The target is an Activator of Hsp90 ATPase homolog 1-like family protein from Bacilli.

Target sequence: MKHIKKEFLLNCKPEEAWQLVVDRNKYEKWAFAFQEGSTYTGDMGLNETISFADGSGDGLVSKVVVFDPEKEIKFSFLGEVTSGKYVEVPAFADMLEHYIFEPVGNQTKMFVDVAMDDEYYDMMNEMWDQAGIELIKLSN

The binder is a 116-residue nanobody, numbered sequentially rather than by an antibody scheme.

Starting sequence: QLQLVESGGGLVQAGGSLRLSCTASGSIKNSGWFRQGPGKEREFVAVIPRGNGITYYVDSVKGRFTISRDNAKNTLYLQMNSLKSEDTAVYYCAAMKHPGPGYAYWGKGTRVTVSS

Backbone model:
Amino acid sequence: MKHIKKEFLLNCKPEEAWQLVVDRNKYEKWAFAFQEGSTYTGDMGLNETISFADGSGDGLVSKVVVFDPEKEIKFSFLGEVTSGKYVEVPAFADMLEHYIFEPVGNQTKMFVDVAMDDEYYDMMNEMWDQAGIELIKLSN
Amino acid sequence: QLQLVESGGGLVQAGGSLRLSCTASGSIKNSGWFRQGPGKEREFVAVIPRGNGITYYVDSVKGRFTISRDNAKNTLYLQMNSLKSEDTAVYYCAAMKHPGPGYAYWGKGTRVTVSS
């Protein structure tokens, strides 16, 4: 297991940077870097279940295990959906997705730490670089 | 269960070209190519996510390899040009169900040997 670690300097304050994640419409504008139609269902909040999906009937199901508005959010994955059918995958619980937002003057430094299977690290690392480009665009 | 079958591997001289194909038993979404060279770990080569028009490549193949997909045939392609001896590997087709942590589907691989 490897960790994708990224740091993006966003041209907005933490309140606005936070919304790029917790507002579904804004999330979709940068999450397409992973694939077209990337979105989520569920309301972001501590212990809430969030389903990451693309409208195809496939996706990932997660739980918000850290939720500190405008500062920090962390997801622990519970399982996957394939053709609309949920299958619990206990091994996913160690694969955390973690965002931290730190104010830097009138800007925000967004840290991303995503645990990834070794075989997918390089692919997902490239996708996160593209997502970062989109996040910075949206922050302007 | 999605099945992936690669074809198109073979022996080619340095500077030559090959086109790999990967035929899937069903619709493929995020899909790509990985390779494993002699004595090395499997590495990412290229991926084409579903529908967003973006392709991703490892730096060592940028400008030489092109990934594409024919959705009507459930087939993924890798056009490999200007081949180098360092490109010698078993090439694997892979498909992901979703972006993020999760299992992928893998083919059995097709061998590419680039001779000097």

The site on the target spans the segment from Phe32 to Glu36, a helix from Glu119 to Gln130, and a nonpolar patch around Leu60, with the acidic Asp54, Asp58 and Glu80 nearby. All structures and binding outcomes here are computed predictions, not measurements. Each step mutates the current lead, initially the starting design, and mutations always refer to the binder.

For binding to the target, N30F/H98S is predicted to be harmful. In the current lead, Asn30 hydrogen-bonds to the backbone of target Phe34, and His98 bonds to target Glu80 while lying against Gly59 and Leu60. The variant has no reliable pose, perhaps because phenylalanine cannot make the first bond and serine is too short for the second.

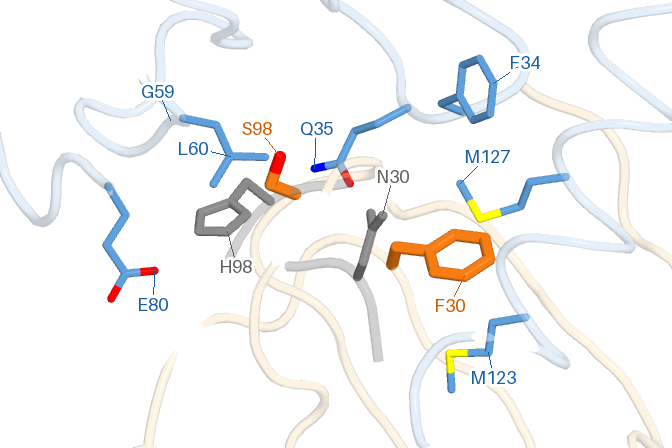
N30F/H98S, with old side chains gray, new ones orange, and target residues, including Phe34, Leu60 and Glu80, blue. Here and below, any dashes link polar atoms that lie close in one sampled model; the text goes by what most predictions agree on, which may be fewer bonds.

Consider next P49W/K97Y, which is expected to hurt binding. Binder Pro49 only grazes the target, whereas Lys97 forms a salt bridge with target Glu80 and a hydrogen bond with target Thr82. Lost charge or added bulk could explain why no convincing complex emerges.

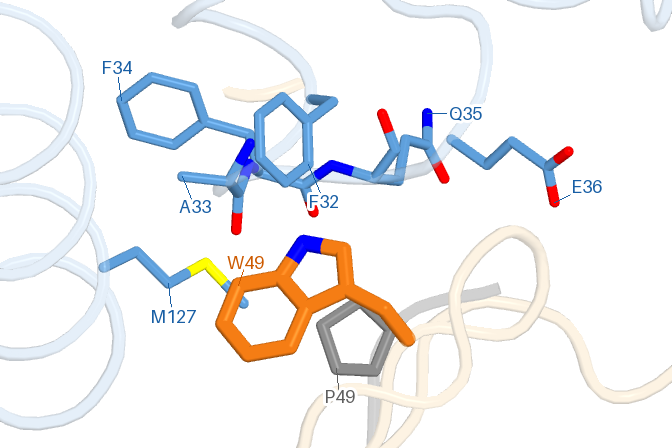
P49W, overlaid on the earlier pose, near target Phe32 to Glu36 and Met127.

The N30Y/P49Y variant shows poorer predicted binding. It gives up the amide that bonds to target Phe34 and brings two large rings to the same segment. Crowding is plausible, although the pose is too uncertain to show it.

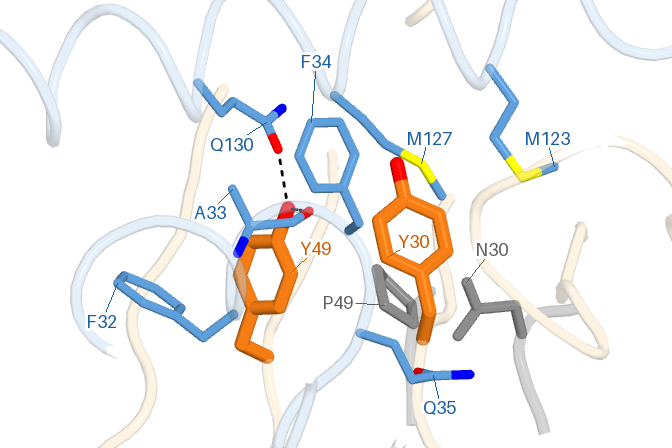
N30Y/P49Y near target Phe34, Gln35 and Met127.

In the Y56L/P101E variant, modelled binding is far weaker than in the current lead. Binder Tyr56 normally rests on the target helix and bonds to the backbone of target Ala33, while Pro101 meets target Leu60, Phe77 and Met95. No dependable pose remains, and burying a carboxylate in that nonpolar patch is a likely cost.

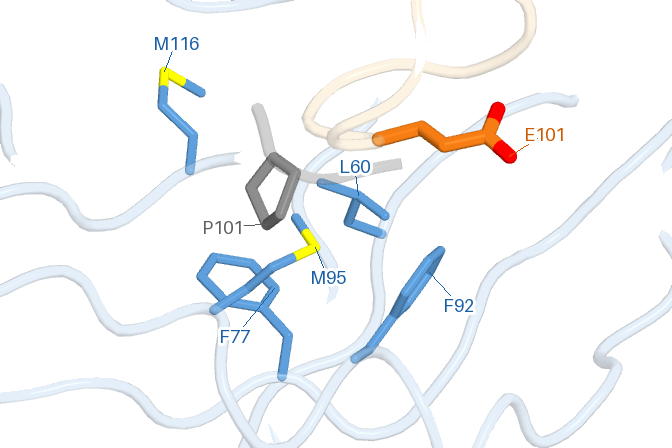
P101E near target Leu60, Phe77 and Met95.

For binding, K29Y/H98M is predicted to be very harmful. It removes the groups that link binder Lys29 to target Asp58 and binder His98 to target Glu80. Leaving both acids without these partners may be why the variant cannot be placed reliably.

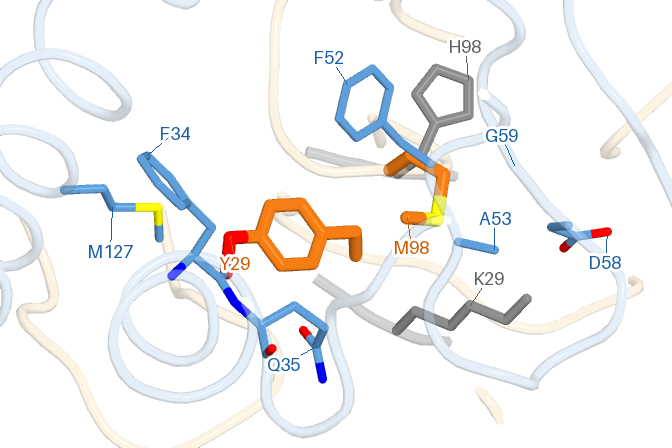
K29Y/H98M near target Gln35, Asp58 and Gly59.

Now take N30D/P101V, which is expected to hurt binding badly. Valine keeps position 101 nonpolar, but aspartate cannot donate the hydrogen bond that Asn30 makes to target Phe34. With the pose unresolved, neither mutation can be blamed alone.

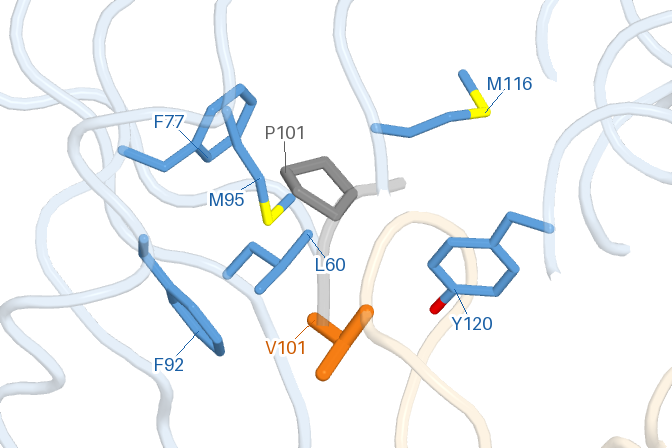
P101V near target Leu60, Phe77 and Phe92.

The M96F/P101T variant shows far better predicted binding and becomes the current lead. Phe96 lies against target Tyr120 and Met123, as methionine did, while Thr101 keeps only target Leu60 of proline's three partners. Elsewhere, binder His98 gains a bond to the backbone of target Gly59, and binder Phe34 reaches target Glu119. A rigid ring may suit the helix, but these contacts do not fully explain so large a gain.

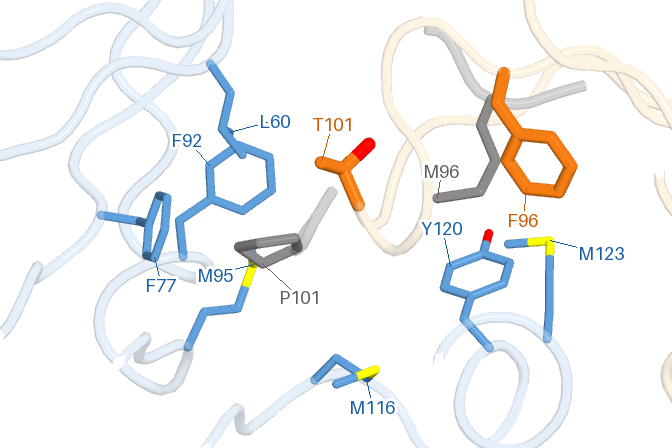
M96F/P101T near target Leu60, Tyr120 and Met123.

In the N52H/F96V variant, computed binding is far weaker than in the current lead. Asn52 had bonded to the backbone of target Phe32, and Phe96 had covered target Tyr120 and Met123. Histidine may miss that bond and valine may be too short, but there is no trustworthy pose to check.

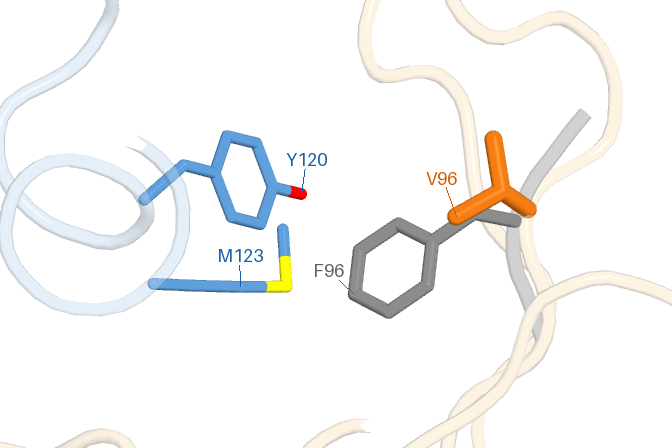
F96V, overlaid on the earlier pose, near target Tyr120 and Met123.

For binding, G51Y/T101V is predicted to be detrimental. Val101 touches target Leu60 just as threonine did, and Tyr51 finds no stable partner where glycine brushed target Glu36. The contacts offer little explanation, though the binder loop may need glycine's flexibility.

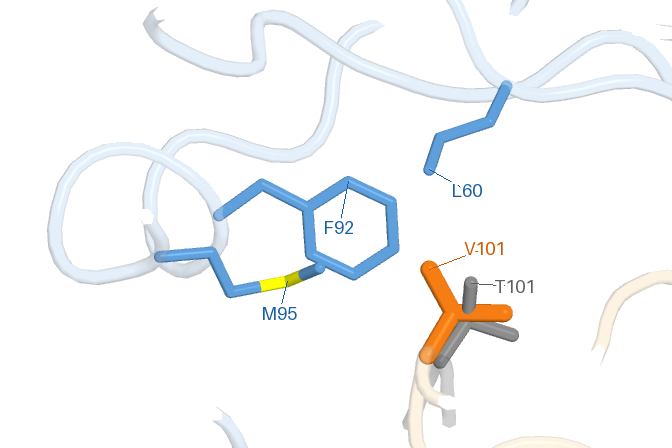
T101V near target Leu60, Phe92 and Met95.

Turn to Y56N/G102S, which is expected to hurt binding severely. Gly102 scarcely touched target Tyr120, but Tyr56 spread across target Glu126, Met127 and Gln130. A small polar asparagine probably cannot replace that surface, and the variant finds no clear pose.

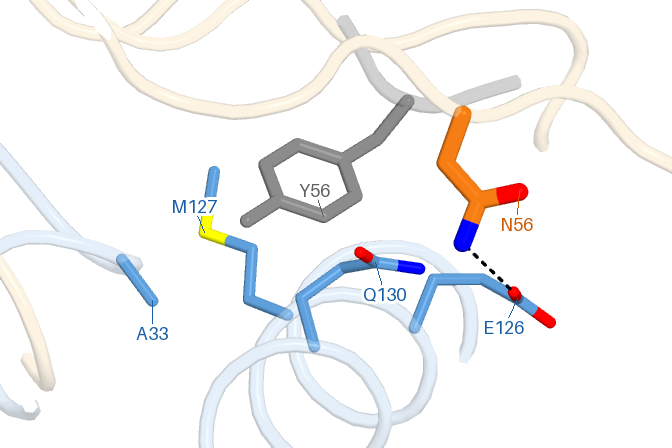
Y56N near target Ala33, Glu126, Met127 and Gln130.

The Y56F/G102S variant shows poorer predicted binding. Phe56 keeps the helix contacts but lacks the hydroxyl that bonded to target Ala33, while Ser102 rests on target Tyr120 and bonds to it through its own backbone. Because the previous step also carries G102S, the milder loss here shows that position 56 favors phenylalanine over asparagine.

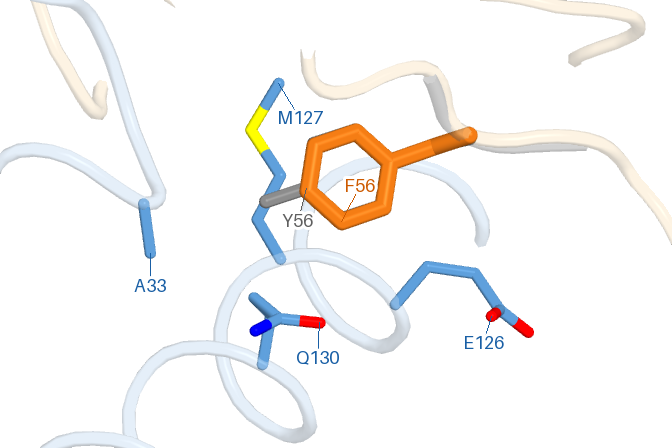
Y56F near target Ala33, Glu126, Met127 and Gln130.

In the Y56L/G102R variant, modelled binding is about as strong as in the current lead, which is retained. Leu56 also keeps the helix contacts without the bond to target Ala33. Arg102 stretches to target Leu60, Phe77 and Phe92, while binder Thr101 leaves Leu60 and binder Lys62 loses a salt bridge with target Glu126. Gains and losses appear to cancel.

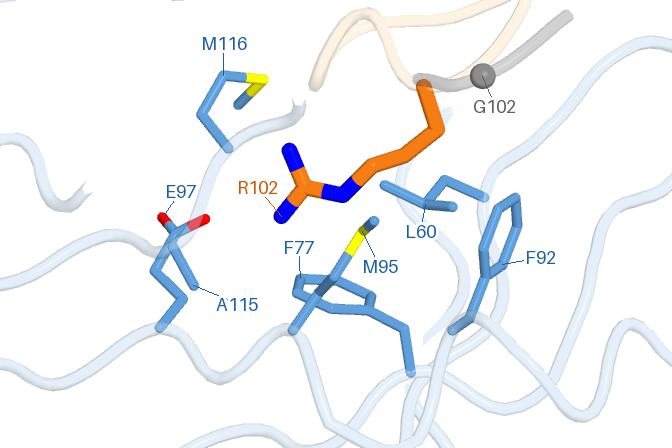
G102R near target Leu60, Phe77 and Phe92.

For binding, N30T/R50S is predicted to be beneficial, and both mutations are carried forward. Thr30 preserves the bond to target Phe34 and adds side-chain and backbone bonds to target Gln35. Ser50 loses arginine's backbone bond with target Glu36, so the richer network at position 30 is the likelier source of the gain.

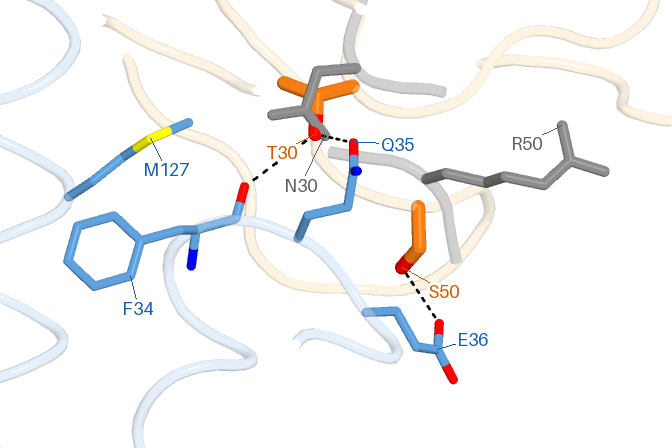
N30T/R50S near target Phe34, Gln35 and Glu36.

Next comes N52T/Y103S, which is expected to help binding and gives the new current lead. Asn52 had no lasting contact by this stage, whereas Thr52 sits against target Phe32 and Ala33, perhaps aided by its methyl group. Ser103 trades tyrosine's contact with target Val89 for a hydrogen bond to target Glu80. Either change could account for the improvement.

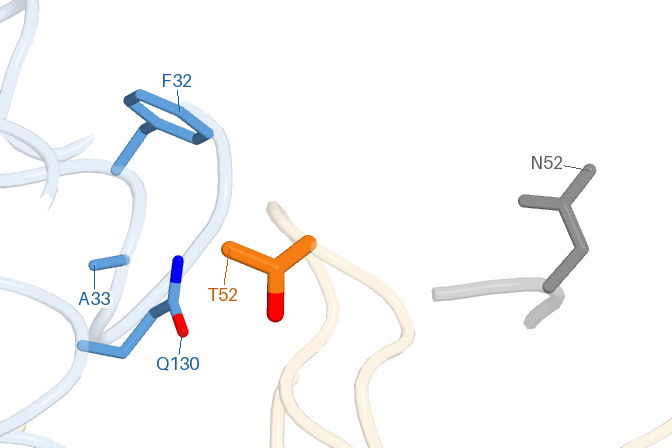
N52T, with the old binder overlaid on the new pose, near target Phe32, Ala33 and Gln130.

The T30D/T52N variant shows far poorer predicted binding. Asp30 still touches target Gln35 but makes none of threonine's hydrogen bonds, and Asn52 keeps target Phe32 while losing Ala33. As with N30D, a carboxylate seems ill suited to facing the target backbone here.

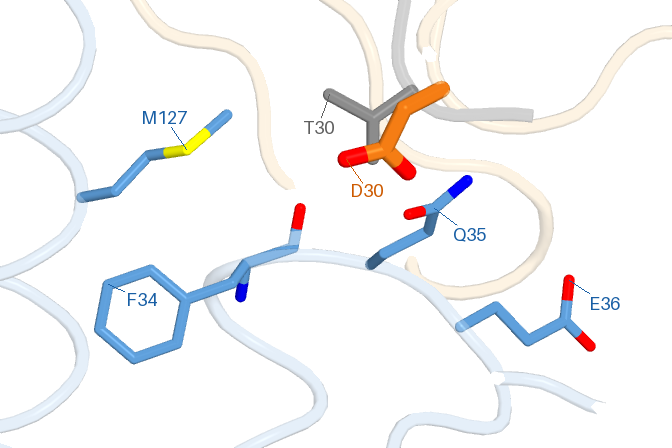
T30D near target Phe34, Gln35 and Met127.

In the P99V/T101V variant, computed binding roughly matches the current lead, so neither mutation is kept. Val99 stays on target Phe34 and exchanges Gln35 for Met124. Val101 adds target Phe77 and Phe92 to threonine's Leu60 and Met95, but binder Gly102 loses its backbone bond to target Tyr120, possibly offsetting the extra packing.

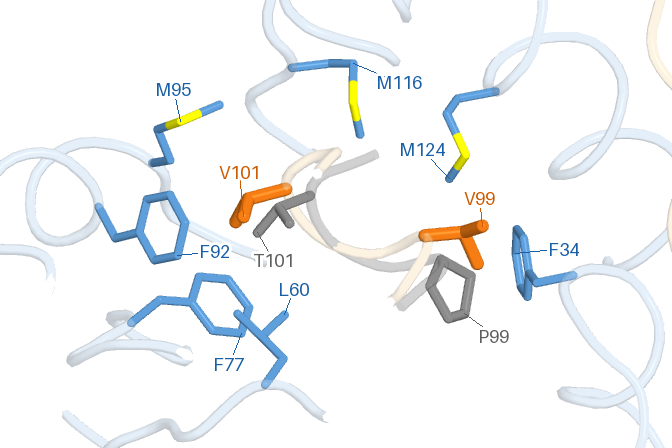
P99V/T101V near target Phe34, Leu60, Phe92 and Met124.

For binding, K29I/I54L is predicted to be harmful. Leu54 meets target Gln130 as isoleucine did. Lys29, however, had formed a salt bridge with target Asp54 and a hydrogen bond with target Ser56, whereas Ile29 merely skims target Gln35. Losing these polar links is the probable cause.

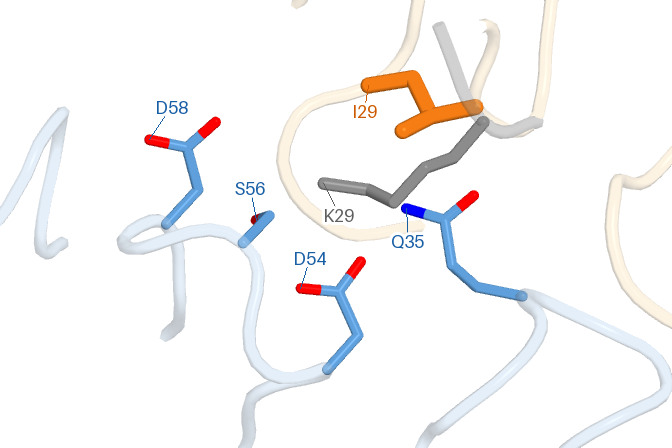
K29I near target Gln35, Asp54, Ser56 and Asp58.

Consider F96Q/T101I, which leaves predicted binding about unchanged and is not adopted. Gln96 gives up packing against target Tyr120 and Met123, and its side chain instead hydrogen-bonds to target Phe34 and Gln35. Ile101 extends threonine's contacts to target Phe77 and Phe92. Together these may compensate for the missing ring.

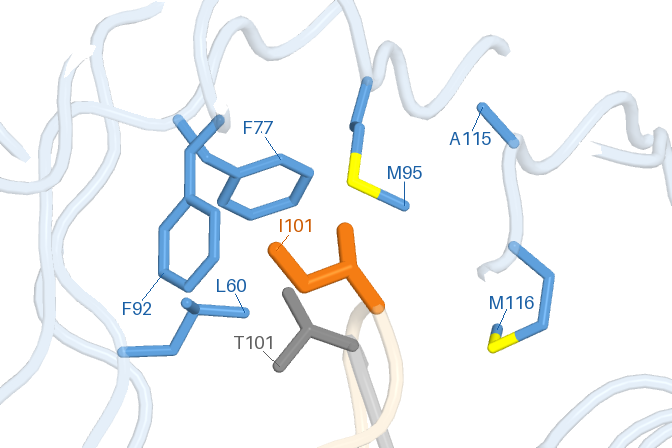
T101I near target Leu60, Phe77, Phe92 and Met95.

The best design overall is N30T/R50S/N52T/M96F/P101T/Y103S, which has a confidently modelled interface and far better predicted binding than the start.

Final sequence: QLQLVESGGGLVQAGGSLRLSCTASGSIKTSGWFRQGPGKEREFVAVIPSGTGITYYVDSVKGRFTISRDNAKNTLYLQMNSLKSEDTAVYYCAAFKHPGTGSAYWGKGTRVTVSS

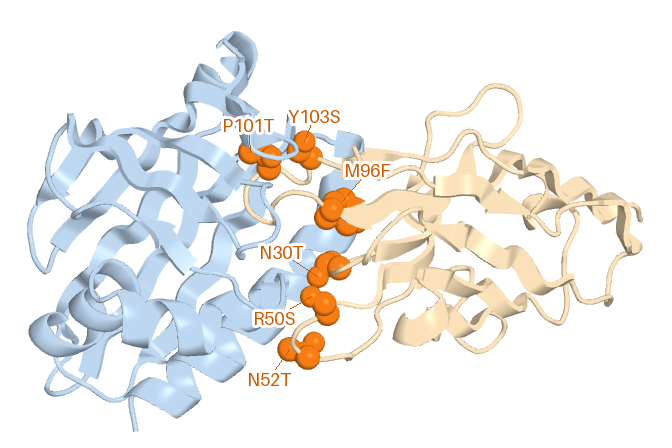
The final complex, with the target pale blue, the binder pale orange and the mutated side chains as orange spheres.

The predictions favor small hydroxyl-bearing residues along the target's Phe32 to Glu36 segment: binder Thr30 and Ser50 for hydrogen bonds, and Thr52 for packing. They favor broad side chains on the target helix, with binder Tyr56 against Glu126 and Met127, and binder Phe96 against Tyr120 and Met123, although Leu56 and Gln96 are each tolerated alongside another mutation. The target's acids suit positive charges and hydrogen-bond donors, supplied by binder Lys29, Lys97 and Ser103. The patch around target Leu60 accepts threonine, valine or isoleucine at binder position 101, with no evident reward for extra packing.

Because the mutations came in pairs, the cautions are inferences. The predictions disfavor aromatic residues at binder positions 30, 49 and 51, carboxylates at 30 and 101, asparagine at 56, valine at 96, and the loss of Lys29, Lys97 or His98.